# Nanobody design against a DUF5615 domain-containing protein

The target is a DUF5615 domain-containing protein from Betaproteobacteria, possibly a single domain of it: MKILLDQGLPRTLATLLREIGWDVQHVSERGMSKAQDIAIIALAQKEQRMVVTLDADFHAHLAVSEAIGPSVLRIRMEGQKAEHLAPLIINVLSIAKDEINQGAMITLAKGKVHIKLLPISK

The starting binder is a 115-residue nanobody (VHH): EVQLVESGGGLVQAGESLRLSCAASGSTSSILLTGWYRQPPGKQREGVAAIFSLGNPHYAESVKGRFAISKANAKNTVYLQMNSLRPEDTAVYYCKVVEESGEYWGQGTQVTVSS

Folding the sequences together gives this model.
């Protein structure tokens, strides 16, 4: 897995996910702590990374552009520490591996995973 | 800081089992993940198994179904049960702990599997 974590997620989440052998970067490690969503999407497209975010705005950006990538995981849970998020992300991405490889918008809420293949329309 | 002591290594025949232990001491911070890594002769260190603080295990593909990682929180100890050992499992096995403030490695324990 190649993953870009946006600024809403803990930096230590990248450290934990790298320990399981995934190529994970946090935007702060790329000098992009204040980057807009469009810049994060562009970097993820260029490097063939999926994006993990808490932010609803990635859905809107993908829909307007009718993009087929990057894949995005939106986590709809607030106040979660890295040690709680890491196992959840690992489980969701393992289940949705094929959809992520095609291009998908994935939403994780408490107890629910929703997967929608890209492109999505507004 | 955290000090890590691995134990349980040794010489065994193919098909046998070993149980490695990683005892943590000196830690006053929350441990986020404990992992086992190995360095086969002449090769780079590679991940084997990890256990998150909440108990979720993760395994390298090469050891799934043969190795089991577990922890005893009351003892600050993480175990690696290694079943159906193969000569290619021969390596120095290292314990690693990740916490908010840093990463800590053990000194390693030798596992040798003869055919």
């Amino acid at each position: 897995m190649k993953i870009l974590l946006d600024q809403g997620l803990p930096r230590t989440l990248a450290t934990l996910l790298r320990e399981i052998g995934w190529d994970v970067q946090h935007v702060s490690e790329r000098g992009m702590s204040k980057a807009q969503d469009i810049a994060i999407i562009a970097l993820a497209q260029k490097e063939q990374r999926m994006v993990v975010t808490l932010d609803a705005d990635f859905h809107a950006h993908l829909a307007v552009s009718e993009a087929i990538g990057p894949s995005v995981l939106r986590i709809r849970m607030e106040g979660q520490k890295a040690e709680h998020l890491a196992p959840l992300i690992i489980n969701v991405l393992s289940i949705a591996k094929d959809e992520i490889n095609q291009g998908a918008m994935i939403t994780l809420a408490k107890g629910k995973v929703h997967i929608k293949l890209l492109p999505i329309s507004k | 800081e955290v000090q890590l002591v691995e134990s349980g290594g040794g010489l065994v025949q193919a098909g046998e089992s070993l149980r490695l232990s990683c005892a943590a001491s000196g830690s006053t911070s929350s441990i986020l993940l404990t992992g086992w890594y190995r360095q086969p002769p002449g090769k780079q260190r590679e991940g084997v198994a990890a256990i998150f603080s909440l108990g979720n295990p993760h395994y390298a593909e090469s050891v799934k179904g043969r190795f089991a990682i577990s922890k005893a929180n009351a003892k600050n100890t993480v175990y690696l049960q290694m079943n159906s050992l193969r000569p290619e499992d021969t390596a120095v096995y290292y314990c690693k702990v990740v916490e908010e403030s840093g990463e800590y490695w053990g000194q390693g324990t030798q596992v040798t599997v003869s055919s």

The site is a helical surface of the target, where nonpolar L16, I20, A86, P87 and I90 lie alongside R11, T12, T15, E19, E83 and H84. The nanobody meets it with L32 and L33 in CDR1, framework Y37, F52, L54, N56 and H58 in CDR2, and K96 and V98 in CDR3. Binder Y37 hydrogen-bonds to target E19, and binder K96 forms a salt bridge with it.

All structures and binding effects here come from computation, not from measurement. Numbering is sequential along each chain and follows no antibody scheme. Each trial is compared with the parent sequence, meaning the best design up to that point.

## 1. V98->P

V98->P in CDR3 is predicted to strengthen binding. Valine touches target L16 and E19, whereas proline keeps only E19, so added contact does not explain the gain. Proline restricts the backbone and may help hold the loop in a suitable shape. P98 enters the parent sequence.

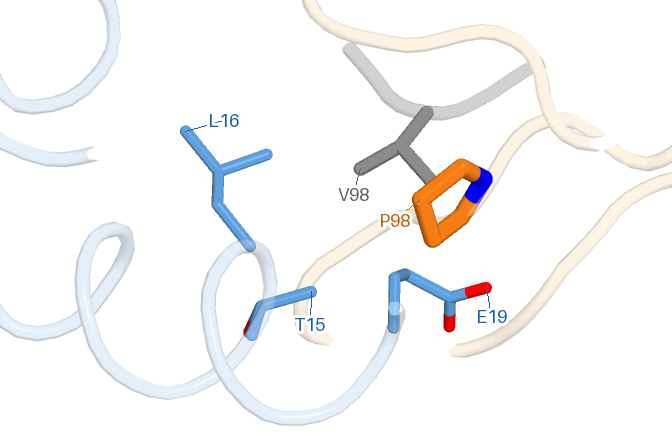
V98->P beside target T15, L16 and E19, with the old side chain in gray, the new one in orange and target residues in blue. Throughout, dashed lines are the polar contacts of just the one model drawn; the text counts only contacts that most of the models share.

## 2. L54->T

The CDR2 mutation L54->T outperforms the parent sequence in silico. Leucine rests against target H84, while threonine reaches both E83 and H84, and binder F52 gains contact with target L16. A compact, partly polar side chain plausibly suits this polar edge of the site and lets the loop settle closer. T54 is carried forward.

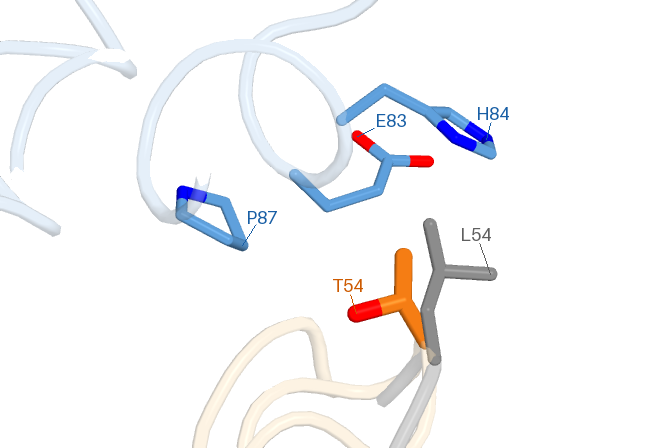
L54->T with target E83, H84 and P87.

## 3. L33->D + T54->V

Together, L33->D + T54->V are predicted to destabilize the complex severely. The parent's L33 lies against target L16 and E19, and its T54 against E83 and H84, but the variant has no reliable docked arrangement. Aspartate would bring a negative charge next to target E19, while valine removes the threonine hydroxyl. Either could contribute, and both are discarded.

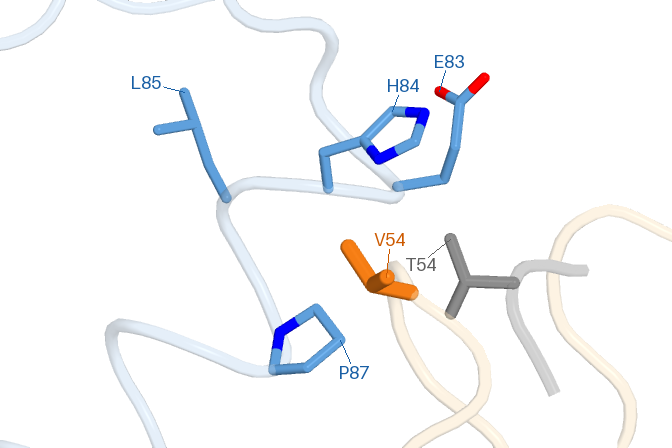
T54->V, laid onto the earlier design's pose, with target E83, H84, L85 and P87.

## 4. P98->I

P98->I is expected to hurt binding. Isoleucine keeps proline's contact with target E19 and adds L16, but binder E100, further along CDR3, loses contact with target R11. Valine and isoleucine both reach L16 and both trail proline, which suggests that loop shape matters more here than extra nonpolar contact. P98 stays.

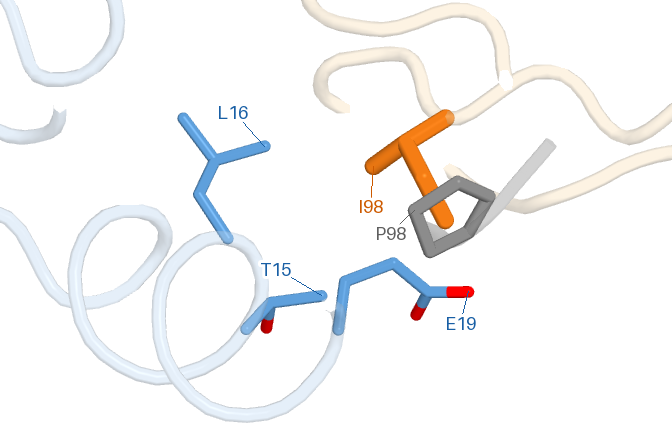
P98->I with target T15, L16 and E19.

## 5. H58->Y

With H58->Y in CDR2, predicted binding is essentially unchanged. Histidine touches target I20, and the longer tyrosine extends to I90 as well. Either ring seems able to cover this part of the nonpolar patch, and the added reach brings no clear benefit. The parent sequence keeps H58.

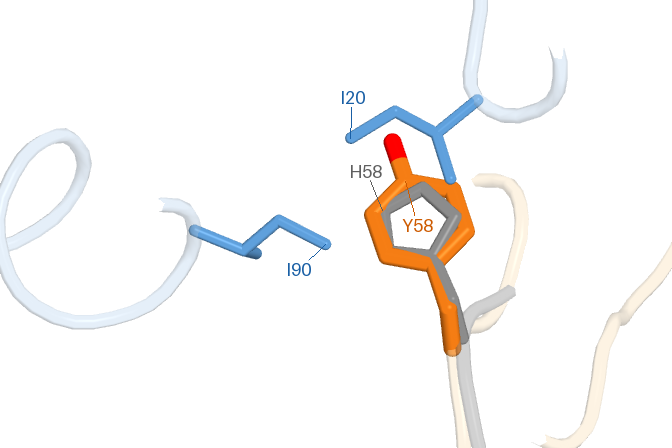
H58->Y with target I20 and I90.

## 6. L33->R

L33->R in CDR1 is predicted to weaken binding sharply. The leucine's contacts with target L16 and E19 give way to a model with no dependable placement on the target. Arginine could in principle pair with E19, but it is long and charged, and probably cannot replace a compact nonpolar group beside L16. L33 is retained.

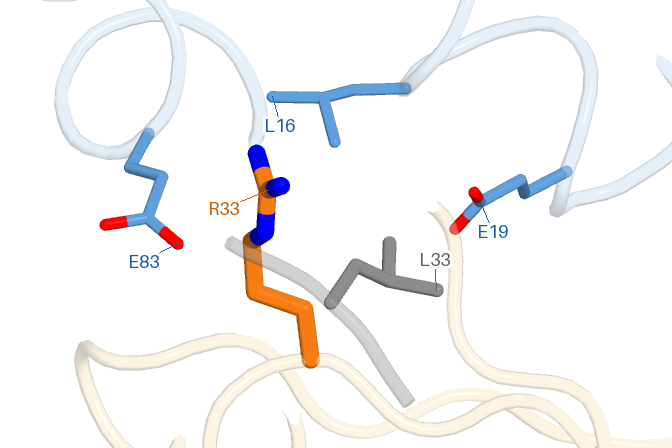
L33->R with target L16, E19 and E83.

## 7. T54->S + K96->N

The combination T54->S + K96->N underperforms badly in silico, and its position on the target is uncertain. Serine lacks the methyl group of the threonine that meets target E83 and H84. Asparagine in CDR3 is shorter than lysine and uncharged, so it cannot keep the salt bridge to target E19. Losing that charge pair is a plausible cause, although this trial cannot separate the two mutations. Neither is kept.

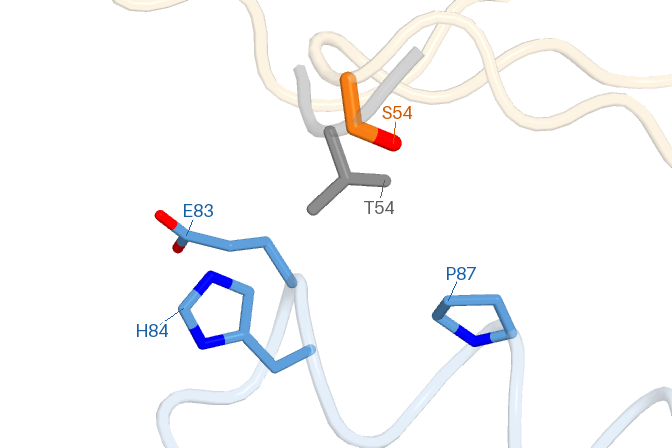
T54->S with target E83, H84 and P87.

## 8. L33->Y

A large loss of binding is predicted for L33->Y. No convincing complex emerges, so there are no new contacts to compare with leucine's. Tyrosine offers nonpolar surface, but its rigid ring and hydroxyl may not fit the space beside target L16 and E19. Together with the arginine result, this points to a need for both moderate size and nonpolar character. L33 remains.

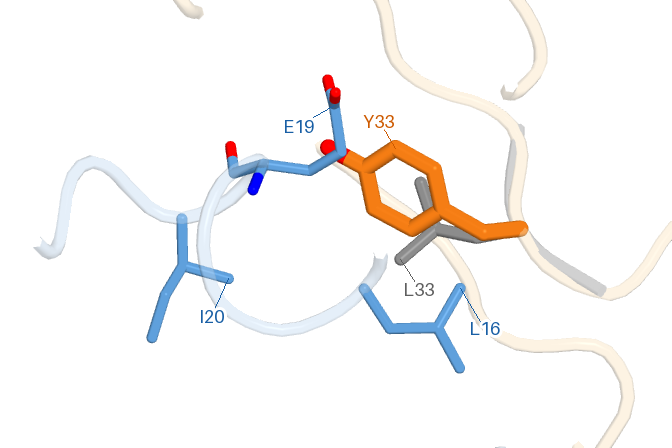
L33->Y, laid onto the earlier design's pose, with target L16, E19 and I20.

## 9. T54->Q

T54->Q is predicted to destabilize the complex. Glutamine touches target H84 and hydrogen-bonds to it, but gives up threonine's contact with E83. Elsewhere, binder F52 loses target L16 and binder E100 loses target R11. The longer side chain may shift how the nanobody sits, at a cost that the new hydrogen bond does not repay. T54 stays.

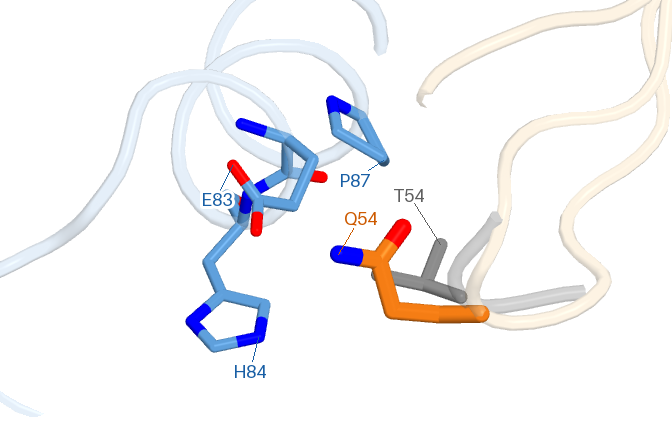
T54->Q with target E83, H84 and P87.

## 10. L32->V

The CDR1 mutation L32->V is expected to hurt binding greatly. Leucine lies between target L16 and E83, whereas the valine variant cannot be placed with confidence. Valine is also nonpolar, but it is shorter and branches next to the backbone, so it may not reproduce leucine's fit. The parent sequence keeps L32.

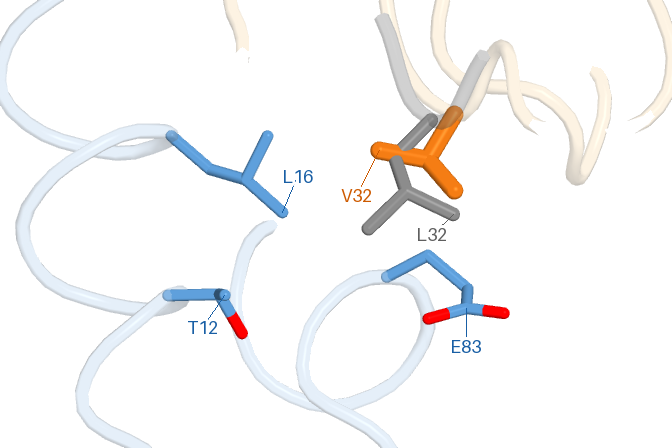
L32->V with target T12, L16 and E83.

## 11. A50->I + N56->D

A50->I + N56->D, both in CDR2, are predicted to stabilize the complex substantially. Alanine makes no consistent contact with the target, while isoleucine reaches E19 and I20. Aspartate sits against target P87, as asparagine does, and adds a negative charge.

The new contacts suggest that isoleucine fills unused space next to the target helix. Neither mutation is tested alone, however, so the gain belongs to the pair. Both enter the parent sequence.

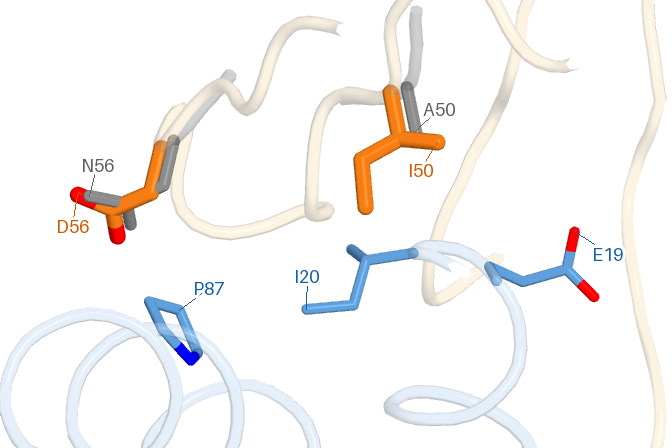
A50->I + N56->D with target E19, I20 and P87.

## 12. L33->R + H58->R

L33->R + H58->R falls far behind the new parent sequence in silico, with no trustworthy binding geometry. The mutations put long, charged side chains where leucine meets target L16 and E19 and histidine meets target I20. L33->R alone has a similarly large effect in trial 6, so it may account for this result, leaving the effect of R58 unknown. Both are dropped.

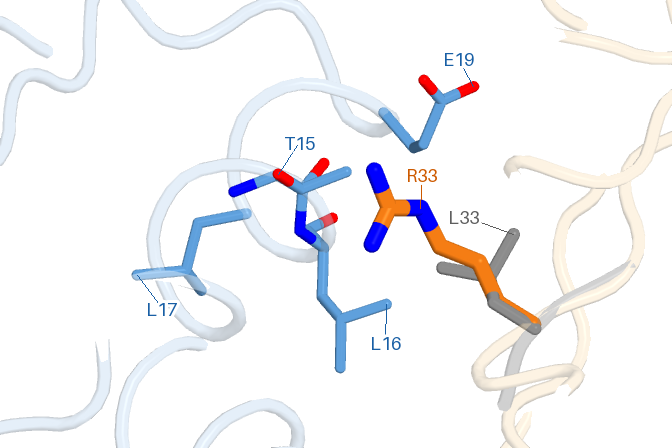
L33->R, laid onto the earlier design's pose, with target T15, L16, L17 and E19.

## 13. I50->A + F52->L

Binding is predicted to weaken markedly with I50->A + F52->L. In the parent sequence, I50 touches target E19 and I20, and the F52 ring spans target L16, A86, P87 and I90. The variant shrinks both side chains and has no well-defined docking position. Too little bulk may remain to cover the nonpolar patch, although the share of each mutation is unresolved. I50 and F52 are retained.

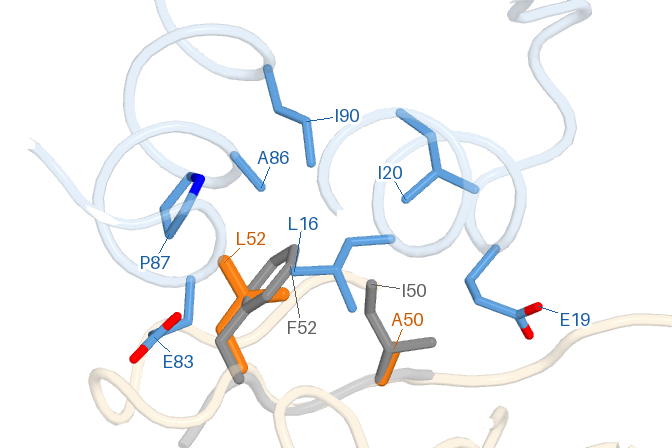
I50->A + F52->L, laid onto the earlier design's pose, with target L16, E19, I20, E83, A86, P87 and I90.

## 14. L32->I

L32->I underperforms the parent sequence by a wide margin in silico. Isoleucine touches the same target residues as leucine, L16 and E83, so the contacts do not explain the loss. Like valine, it branches next to the backbone, which may disturb the shape of CDR1 or its close fit to the target. L32 stays.

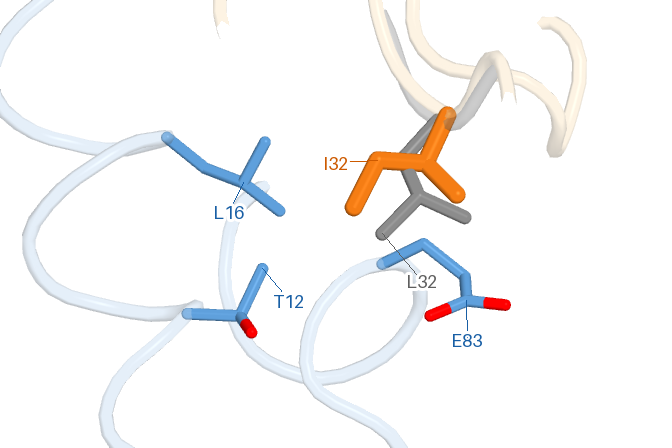
L32->I with target T12, L16 and E83.

## 15. T54->S

On its own, T54->S is predicted to weaken binding. Serine loses threonine's contacts with target E83 and H84 and only grazes P87. The hydroxyl is still present, so threonine's methyl group and branched shape appear to matter. This loss is milder than that of trial 7, which hints at a cost from K96->N, though the parent sequences differ. T54 is kept.

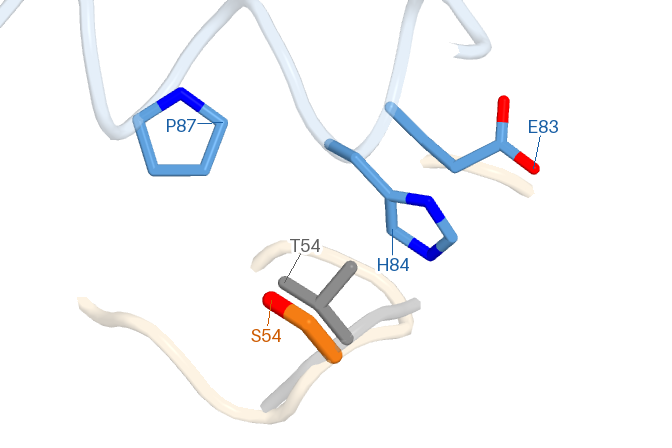
T54->S with target E83, H84 and P87.

## 16. I50->F + F52->D

I50->F + F52->D is expected to hurt binding severely, and the model gives no credible placement on the target. Phenylalanine may crowd the space that isoleucine occupies beside target E19 and I20. Aspartate replaces the ring over target L16, A86, P87 and I90 with a small charged group that is costly to bury. The two effects cannot be separated, and neither mutation is adopted.

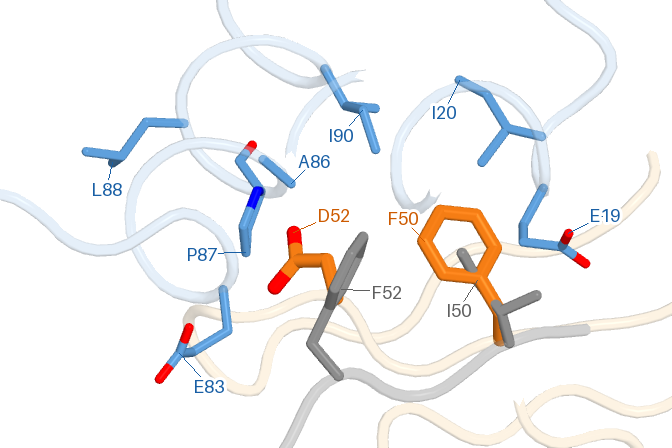
I50->F + F52->D, laid onto the earlier design's pose, with target E19, I20, E83, A86, P87, L88 and I90.

## Best design

The best design comes from trial 11 and carries A50->I + L54->T + N56->D + V98->P: EVQLVESGGGLVQAGESLRLSCAASGSTSSILLTGWYRQPPGKQREGVAIIFSTGDPHYAESVKGRFAISKANAKNTVYLQMNSLRPEDTAVYYCKVPEESGEYWGQGTQVTVSS

It far outperforms the starting nanobody in silico, and its interface is modelled with confidence.

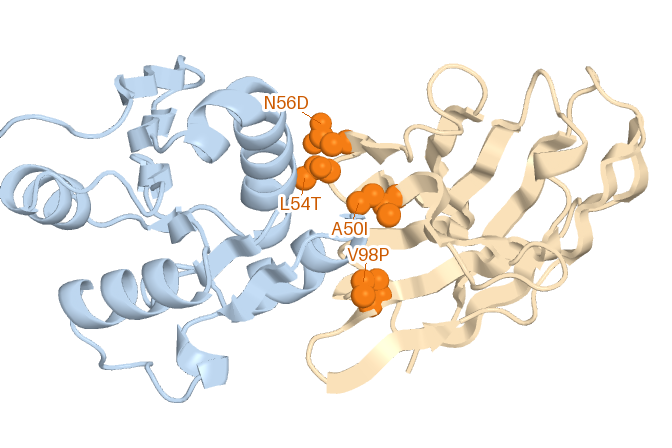
The whole final complex, with the target in pale blue, the binder in pale orange and the side chains that differ from the start as orange spheres.

## What the target wants from a binder

The predictions favor closely fitted nonpolar side chains over the target's helices. Binder L32 and L33 flank target L16, and leucine is preferred to every replacement tried at either position. Binder F52 covers target L16, A86, P87 and I90, while I50 meets E19 and I20. The evidence for these two comes from paired mutations, and it supports a large ring at 52 with a medium aliphatic side chain at 50.

Target E19 is the polar focus of the modelled interface. Binder K96 supplies a salt bridge, and binder Y37 hydrogen-bonds to E19, including its backbone. Binder E100 adds hydrogen bonds to target T12. These roles rest mainly on the modelled contacts, since none of the three is mutated alone.

Around this core, the predictions favor threonine at binder position 54, against target E83 and H84, and proline at 98. Histidine and tyrosine serve about equally at 58. D56, against target P87, is supported only in combination with I50.

The predictions argue against branching next to the backbone at binder position 32, charged or bulky residues at 33, and side chains longer or smaller than threonine at 54. With less certainty, they also disfavor losing the ring at 52 or the positive charge at 96. An extra contact or hydrogen bond is not enough to improve predicted binding, particularly when contacts elsewhere are lost.